# Point mutations in a nanobody designed against 5-formyltetrahydrofolate cyclo-ligase

The target is 5-formyltetrahydrofolate cyclo-ligase from Bacillota.

Target sequence: MIEKRNALTYREVQNLSEEIFKNFLNSDLTMYESYMVYMPIKNETDTYLLIDYLLNTGKQVSVPYIDKKNKLVPVLIEKNTVYKKDTFGINIPEQIQIVSPDLLDVIFVPGVAFDISGNRVGYGRGYYDAFLKDLHCITCAWCYDFQIIDKIPDVSPADVRIKRFL

Starting nanobody, numbered sequentially along the chain: QVQLQESGGGLVQAGGSLRLSCAASGTISNFNFQGWYRQAPGKQREWVAGILSSGITVYADFVKGRFTISRDNAKNTVFLQMNSLKPEDTAVYYCNRLKPSGGGYYSPWGKGTQVTVSS

Predicted starting complex, target first:
Amino acid sequence: MIEKRNALTYREVQNLSEEIFKNFLNSDLTMYESYMVYMPIKNETDTYLLIDYLLNTGKQVSVPYIDKKNKLVPVLIEKNTVYKKDTFGINIPEQIQIVSPDLLDVIFVPGVAFDISGNRVGYGRGYYDAFLKDLHCITCAWCYDFQIIDKIPDVSPADVRIKRFL
Amino acid sequence: QVQLQESGGGLVQAGGSLRLSCAASGTISNFNFQGWYRQAPGKQREWVAGILSSGITVYADFVKGRFTISRDNAKNTVFLQMNSLKPEDTAVYYCNRLKPSGGGYYSPWGKGTQVTVSS
Repeated sequence: MIEKRNALTYREVQNLSEEIFKNFLNSDLTMYESYMVYMPIKNETDTYLLIDYLLNTGKQVSVPYIDKKNKLVPVLIEKNTVYKKDTFGINIPEQIQIVSPDLLDVIFVPGVAFDISGNRVGYGRGYYDAFLKDLHCITCAWCYDFQIIDKIPDVSPADVRIKRFL
Repeated sequence: QVQLQESGGGLVQAGGSLRLSCAASGTISNFNFQGWYRQAPGKQREWVAGILSSGITVYADFVKGRFTISRDNAKNTVFLQMNSLKPEDTAVYYCNRLKPSGGGYYSPWGKGTQVTVSS
């Protein structure tokens, strides 16, 4: 999976990400009010168009942030948010305003791979599994089609399945 | 620096057609998404149609098959051809453009153009 993703050119990332955005616009996911959207790194699916669209249409948007306790928390962003890059090159807001996870309607989830049952292979730290454990909102993969496989082996009972694909 | 001007609205009977225009003035720039939105009295603004930088077009279900978005890059203009109009299409129509630039650029909302469809 990572090798296929790393082989994508900049234009291929843009074109594939635009197809996912088109699928989002044609879905019922557009009707919600509060979204959490990951910030992409390297050749991850580009989420900036999604973020910009949601903010432009008056939605509440938050991004994942790892706090001092190594816990994932949603941090509010707005059209005028100023960003800085962390040590991995990820854009993070300069001012941290945490949103209660209970207020989120939709969470767009990154991953290395997903299966058709909603299982996910992440980057091995369990941040999303811990974050999603007690939430009841809609969880949707935001990923390329080739990241969706038939079955992920060795799924842990502690892992949280995602609910939607685009 | 970019200003958008909507035009082409008016009063039309149900089943009729209108063509809306969204002209941009100022420096031309690449936009990732150019779209039409509408707002009826007492309702939230809703997305109607869009065209992506790749040329892919996308439409809300309530207008699919009736509306067509197009663009003329040489004139920096985006169009919305509206056919088979229904009274529920009555709204102020706005265009907007998105340019992701790491800090996000959002064109300001304009005054829009009124479309009124009588039964």

All structures and outcomes here were computed, and none was measured in an assay.

## 1. Tyr106Ser

Tyr106Ser, in CDR3, was a much poorer predicted binder than the starting design, which remained the reference. The tyrosine had hydrogen-bonded to the target's Asp52 and packed against its Asp52, Asn56 and Lys79. The mutant could not be placed with confidence. Serine keeps a hydroxyl, but probably lacks the reach and surface to replace the ring.

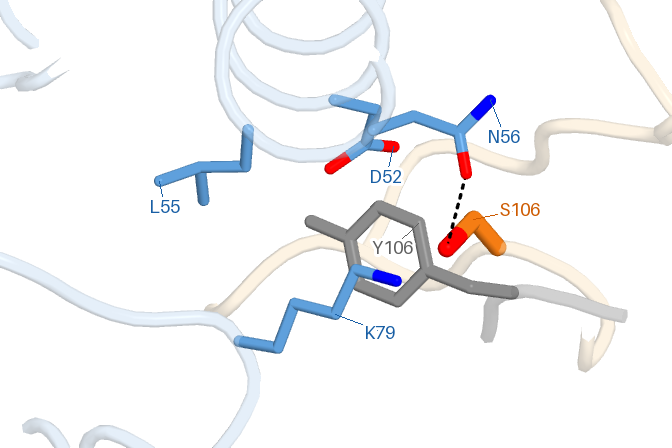
Tyr106Ser beside Asp52, Leu55, Asn56 and Lys79, with the old side chain gray, the new one orange and target residues blue. These views use one predicted model apiece and draw its polar contacts as dashes; the text goes by what most predictions agree on, which may be fewer bonds.

## 2. Asn32Tyr

Predicted affinity was lower with Asn32Tyr, in CDR1. The asparagine had only grazed the target's Glu18 and Leu49, and no reliable pose emerged for the mutant. An aromatic ring may be too bulky here, though such faint contacts leave the cause open.

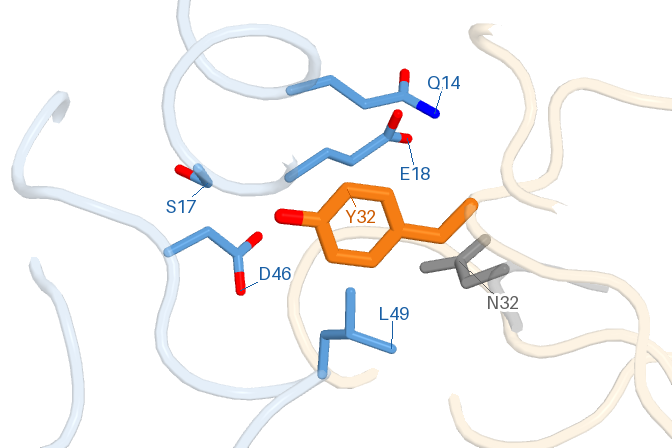
Asn32Tyr with target residues Gln14, Glu18, Asp46 and Leu49.

## 3. Gly103Asn

Gly103Asn was predicted to be strongly deleterious. This CDR3 glycine had no consistent contact with the target, and the mutant's placement was uncertain, so contacts do not explain the loss. The loop may need a backbone conformation that glycine adopts most easily.

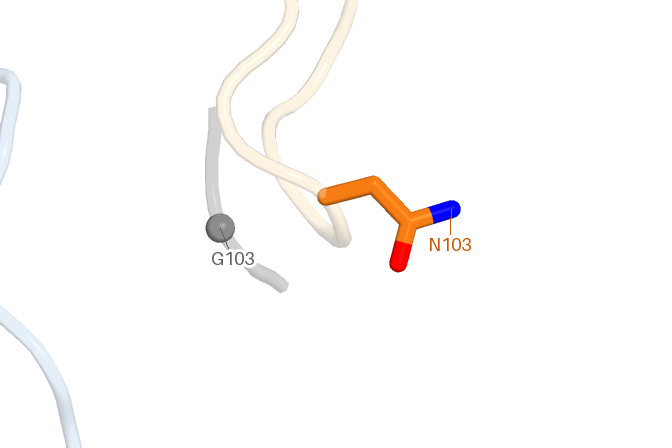
Gly103Asn laid onto the reference pose, with no target residue close enough to draw.

## 4. Asn96Val

With Asn96Val, at the base of CDR3, the nanobody was far less likely to bind, by the model. The asparagine had formed a hydrogen bond with the target's Asn56, which valine's nonpolar side chain cannot make. No convincing complex was obtained.

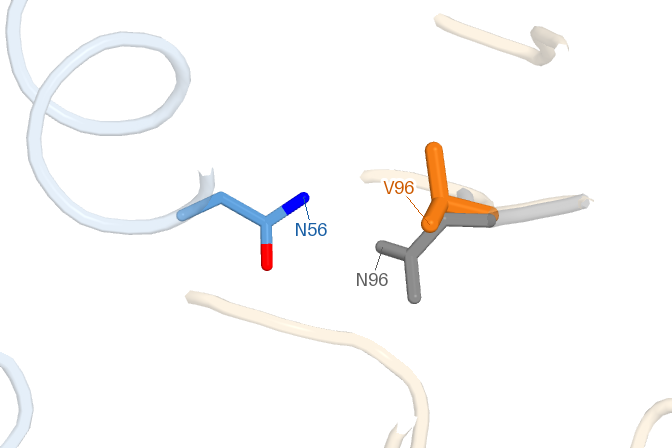
Asn96Val laid onto the reference pose, beside target Asn56.

## 5. Tyr59Asn

The CDR2 mutation Tyr59Asn gave a poorer predicted binder. The tyrosine had merely brushed the target's Asn26, and the mutant had no dependable pose. So marginal a contact explains little; perhaps the ring supports the nanobody's own fold.

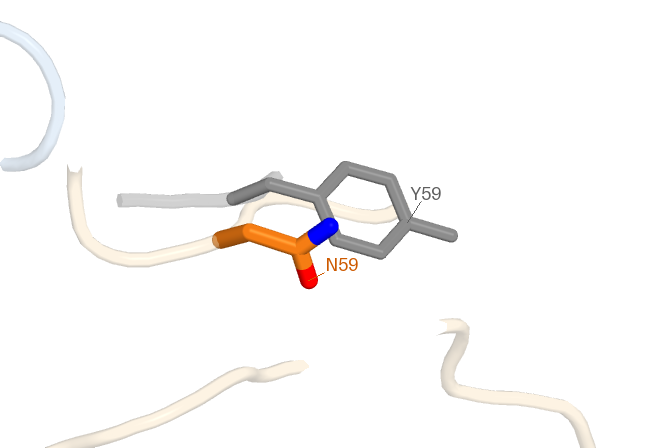
Tyr59Asn, with no target residue near enough to be shown.

## 6. Asn96Thr

Asn96Thr left predicted affinity far lower, with no trustworthy pose. Threonine can form hydrogen bonds, yet it did not substitute for the amide that had reached the target's Asn56. Like valine, it is short and branched next to the backbone, which suggests that geometry matters here as well as polarity.

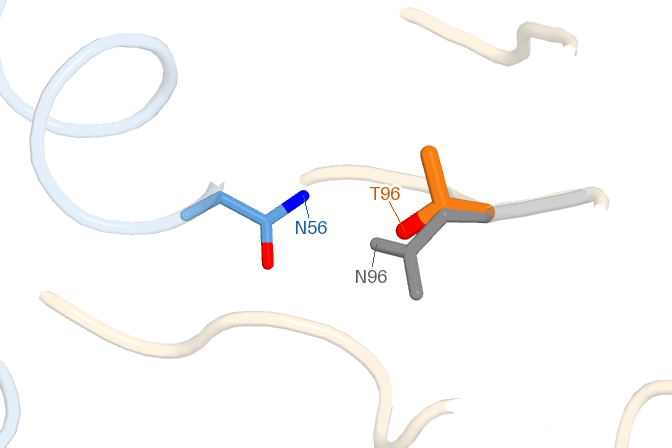
Asn96Thr superimposed on the reference pose, next to target Asn56.

## 7. Leu98Val

Leu98Val, in CDR3, was predicted to be beneficial and became the reference. Leucine had packed against the target's Leu49, Asp52, Tyr53 and Asn56; valine kept only Leu49 and Asp52, and the nanobody shifted on the target.

In the new pose, the binder's Asn32 hydrogen-bonded to target Glu18, and its framework Tyr37 packed against target Asn56. Against that, binder Ser54 lost its hydrogen bonds to Glu18, and binder Arg45 came close to the similarly charged target Lys79. The smaller side chain probably let the whole interface settle into a better fit.

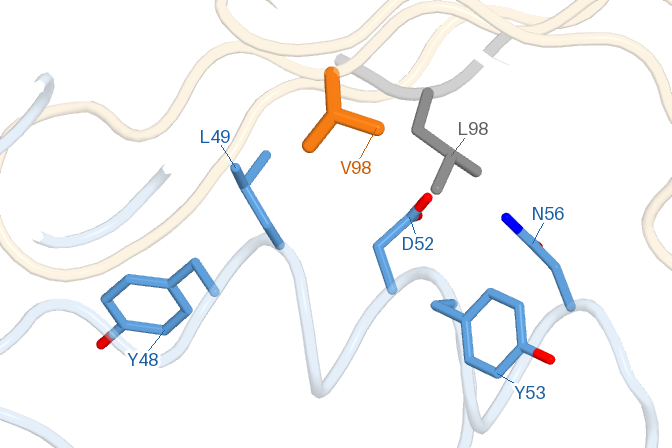
Leu98Val among target residues Tyr48, Leu49, Asp52, Tyr53 and Asn56.

## 8. Leu52Phe

Adding Leu52Phe, in CDR2, gave a better predicted binder, which was carried forward as the reference. In the shifted pose, leucine had lain against the target's Glu18 and Lys22. Phenylalanine kept both and also reached target Phe21.

Aromatic packing on this helix plausibly outweighed the losses elsewhere: binder Asn32 and Pro100 no longer packed on target Leu49 and Asp46, respectively, and binder Ser53 lost a backbone hydrogen bond to Glu18.

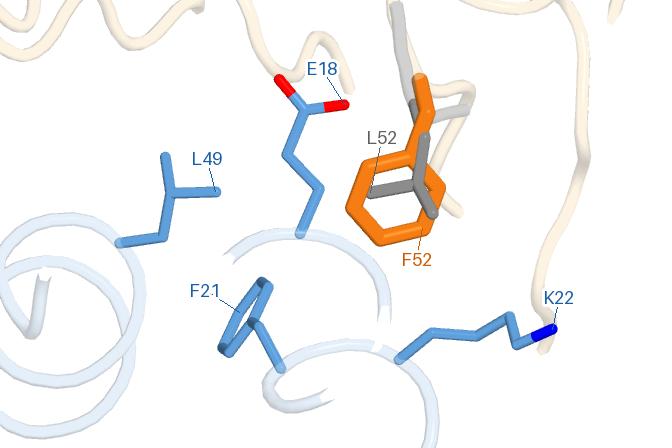
Leu52Phe with target residues Glu18, Phe21, Lys22 and Leu49.

## 9. Asn96Pro

Predicted affinity fell steeply with Asn96Pro. In the current reference, the asparagine's hydrogen bond went to the target's Asp52. Proline cannot donate such a bond and may also distort the base of CDR3. As with valine and threonine, the mutant could not be docked reliably.

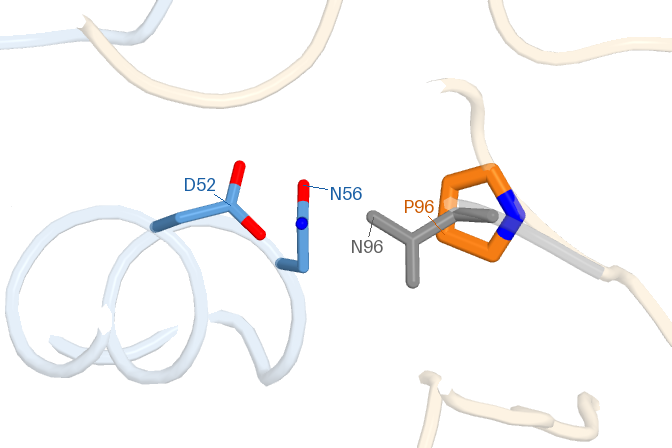
Asn96Pro laid onto the reference pose, near target Asp52 and Asn56.

## 10. Ser101Asp

The model rated Ser101Asp, in CDR3, much less likely to bind. Serine had made only glancing contact with the target's Tyr10 and Tyr48, and the mutant's pose was unresolved. The contacts offer no clear explanation, although a carboxylate could be costly to shield from water beside these rings.

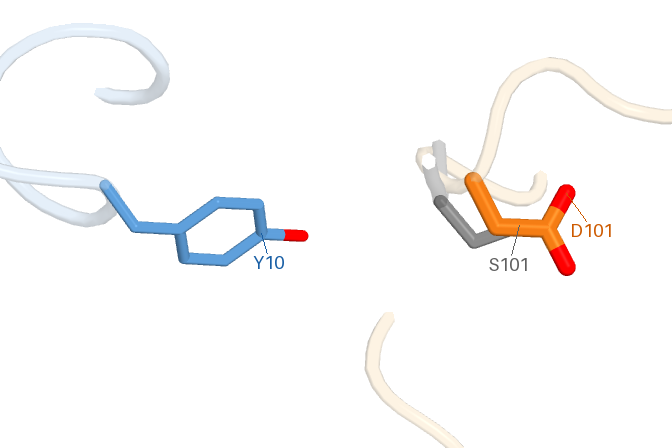
Ser101Asp beside target Tyr10.

## 11. Phe52Asp

Phe52Asp was a far poorer predicted binder and yielded no credible pose. It removed the ring that had packed on the target's Glu18, Phe21 and Lys22. Aspartate offers little nonpolar surface, and repulsion from Glu18 may have added to the cost.

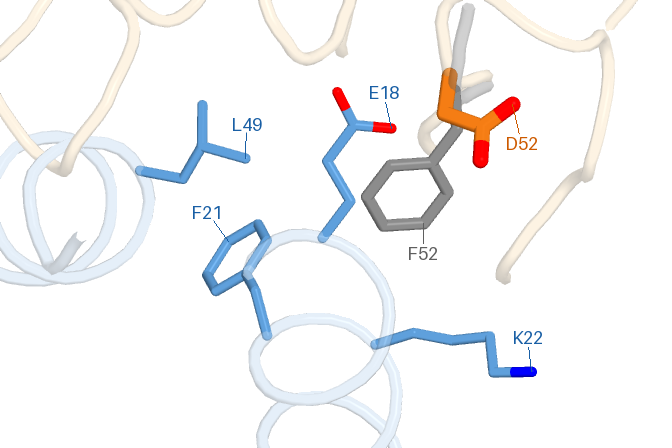
Phe52Asp laid onto the reference pose, facing target Glu18, Phe21, Lys22 and Leu49.

## 12. Phe52Ser

Phe52Ser was predicted to be highly deleterious, and its placement was also uncertain. Serine is uncharged, so repulsion cannot be the whole story at this position. Taken together, leucine, phenylalanine, aspartate and serine point to a need for hydrophobic bulk against the target's Phe21 and the aliphatic parts of its Glu18 and Lys22.

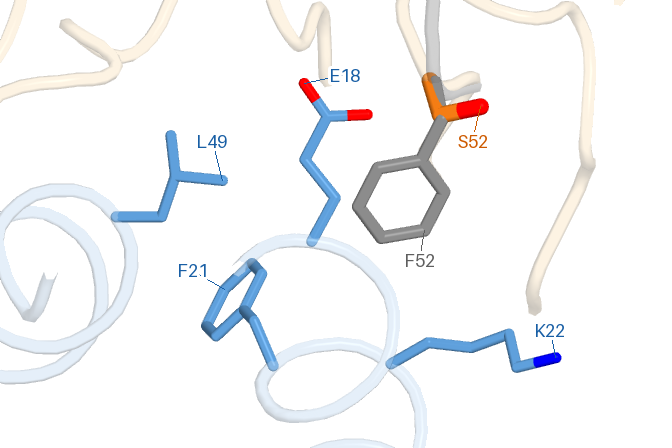
Phe52Ser overlaid on the reference pose, with target Glu18, Phe21, Lys22 and Leu49.

## 13. Pro100Asp

For Pro100Asp, in CDR3, predicted affinity was much lower. Proline had packed on the target's Tyr48 and Leu49, with a backbone hydrogen bond to its Tyr10. Aspartate retained that bond and the Tyr48 contact, but traded Leu49 for target Gln14 and brought its negative charge near target Asp46. Repulsion, weaker hydrophobic packing and a less rigid loop may all have contributed.

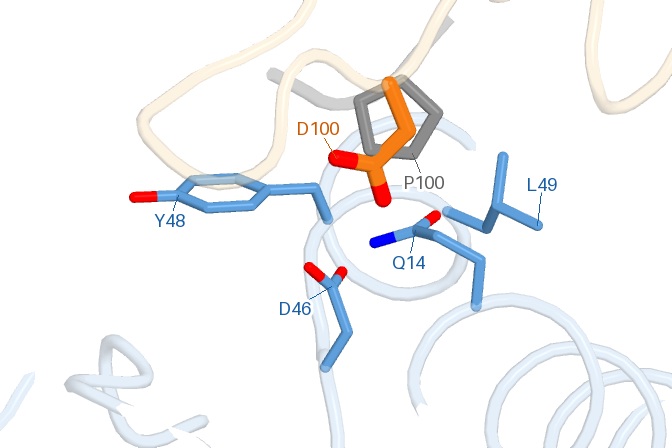
Pro100Asp among target residues Gln14, Asp46, Tyr48 and Leu49.

## 14. Phe33Thr

The CDR1 mutation Phe33Thr made binding far less likely, by the model. The ring had rested on a hydrophobic patch formed by the target's Phe21, Leu25 and Leu49. Threonine is presumably too small and polar to cover it, and no well-defined complex was found.

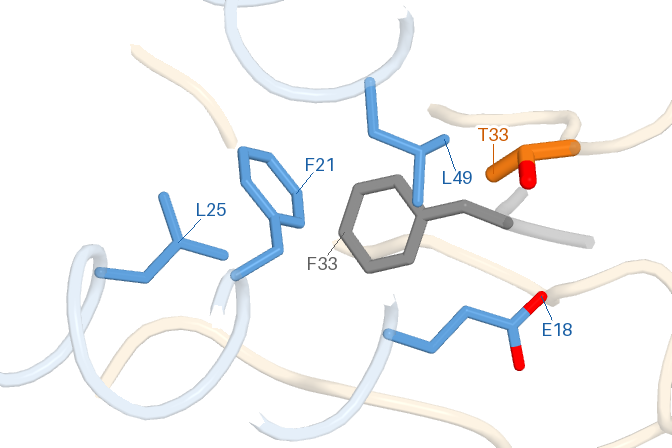
Phe33Thr with target residues Glu18, Phe21, Leu25 and Leu49.

## 15. Gly104Trp

Gly104Trp produced a much poorer predicted binder, without a dependable pose. This CDR3 glycine had sat just within reach of the target's Tyr48 and Asn91. There may be no room for an indole so close to the target, or the loop may rely on glycine's flexibility.

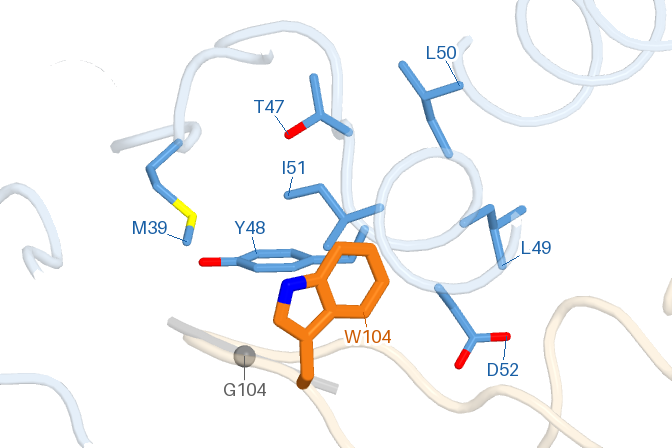
Gly104Trp laid onto the reference pose, by target Met39 and the stretch from Thr47 to Asp52.

## 16. Gly102Arg

Predicted affinity was higher with Gly102Arg, in CDR3, and this mutant became the reference. The glycine had made no persistent contact. Arginine packed against the target's Tyr10 and hydrogen-bonded to its Asn43 and to the backbone of its Lys42.

The binder's Ser101 and Gly104 also gained backbone hydrogen bonds, to target Tyr10 and Tyr48 respectively. A long side chain ending in hydrogen-bond donors seems to have anchored the loop tip by reaching a previously unused target loop.

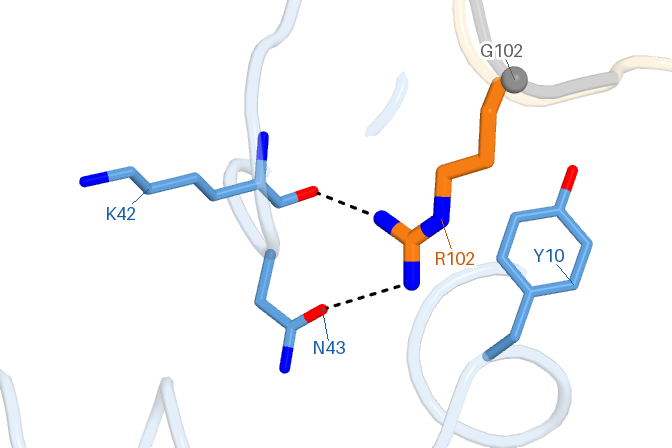
Gly102Arg with target residues Tyr10, Lys42 and Asn43.

## 17. Tyr105Arg

Tyr105Arg, in CDR3, was predicted to be severely deleterious. The tyrosine had packed against the target's Tyr48 and Asp52. Arginine might in principle pair with that aspartate, but the mutant could not be positioned with confidence. The flat, rigid ring probably mattered more than a complementary charge.

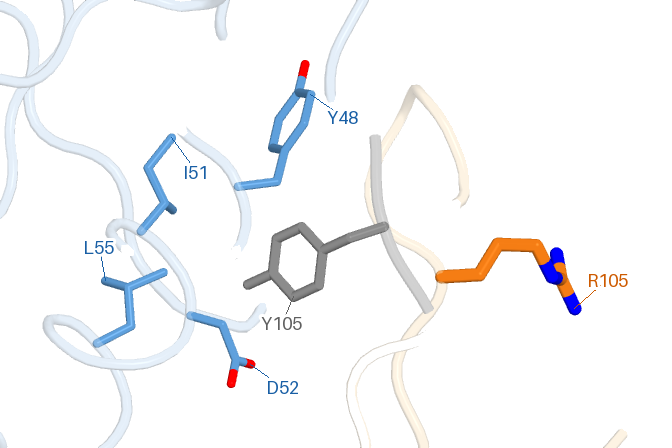
Tyr105Arg laid onto the reference pose, near target Tyr48, Ile51, Asp52 and Leu55.

## The final design

The best design carried Leu52Phe/Leu98Val/Gly102Arg. It was a far better predicted binder than the starting nanobody, and its interface was modelled with confidence.

Final sequence: QVQLQESGGGLVQAGGSLRLSCAASGTISNFNFQGWYRQAPGKQREWVAGIFSSGITVYADFVKGRFTISRDNAKNTVFLQMNSLKPEDTAVYYCNRVKPSRGGYYSPWGKGTQVTVSS

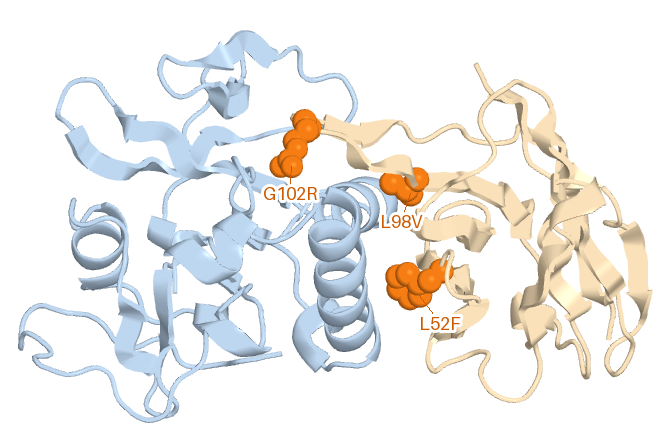
The final complex, with the target pale blue, the binder pale orange and the side chains that differ from the start as orange spheres.

## What this target wants from a binder

The predictions favor hydrophobic cover for the target's helical patch around Phe21, Leu25 and Leu49, supplied by phenylalanines at binder positions 33 and 52. Next to them, the compact valine was preferred to leucine at 98. The binder's framework Tyr37, Trp47 and Trp109 extended the packing across target Leu25, Tyr53, Asn56 and Thr57, although none was mutated.

In CDR3, the model favors asparagine at 96 to hydrogen-bond with target Asp52, proline at 100 and tyrosine at 105 against target Tyr48, and arginine at 102 to reach target Tyr10, Lys42 and Asn43. Glycines at binder positions 103 and 104, whose backbones finally bonded to target Asn91 and Tyr48, appear worth keeping. So does binder Tyr106, though it was tested only in the starting pose.

The predictions argue against replacing the interface aromatics with small polar or charged residues, adding bulk at binder positions 32, 103 or 104, and placing aspartate at 52, 100 or 101. Light contact was no guarantee that a position could be changed freely: among such positions tried, only 102 gave a predicted gain, where the new side chain found specific partners.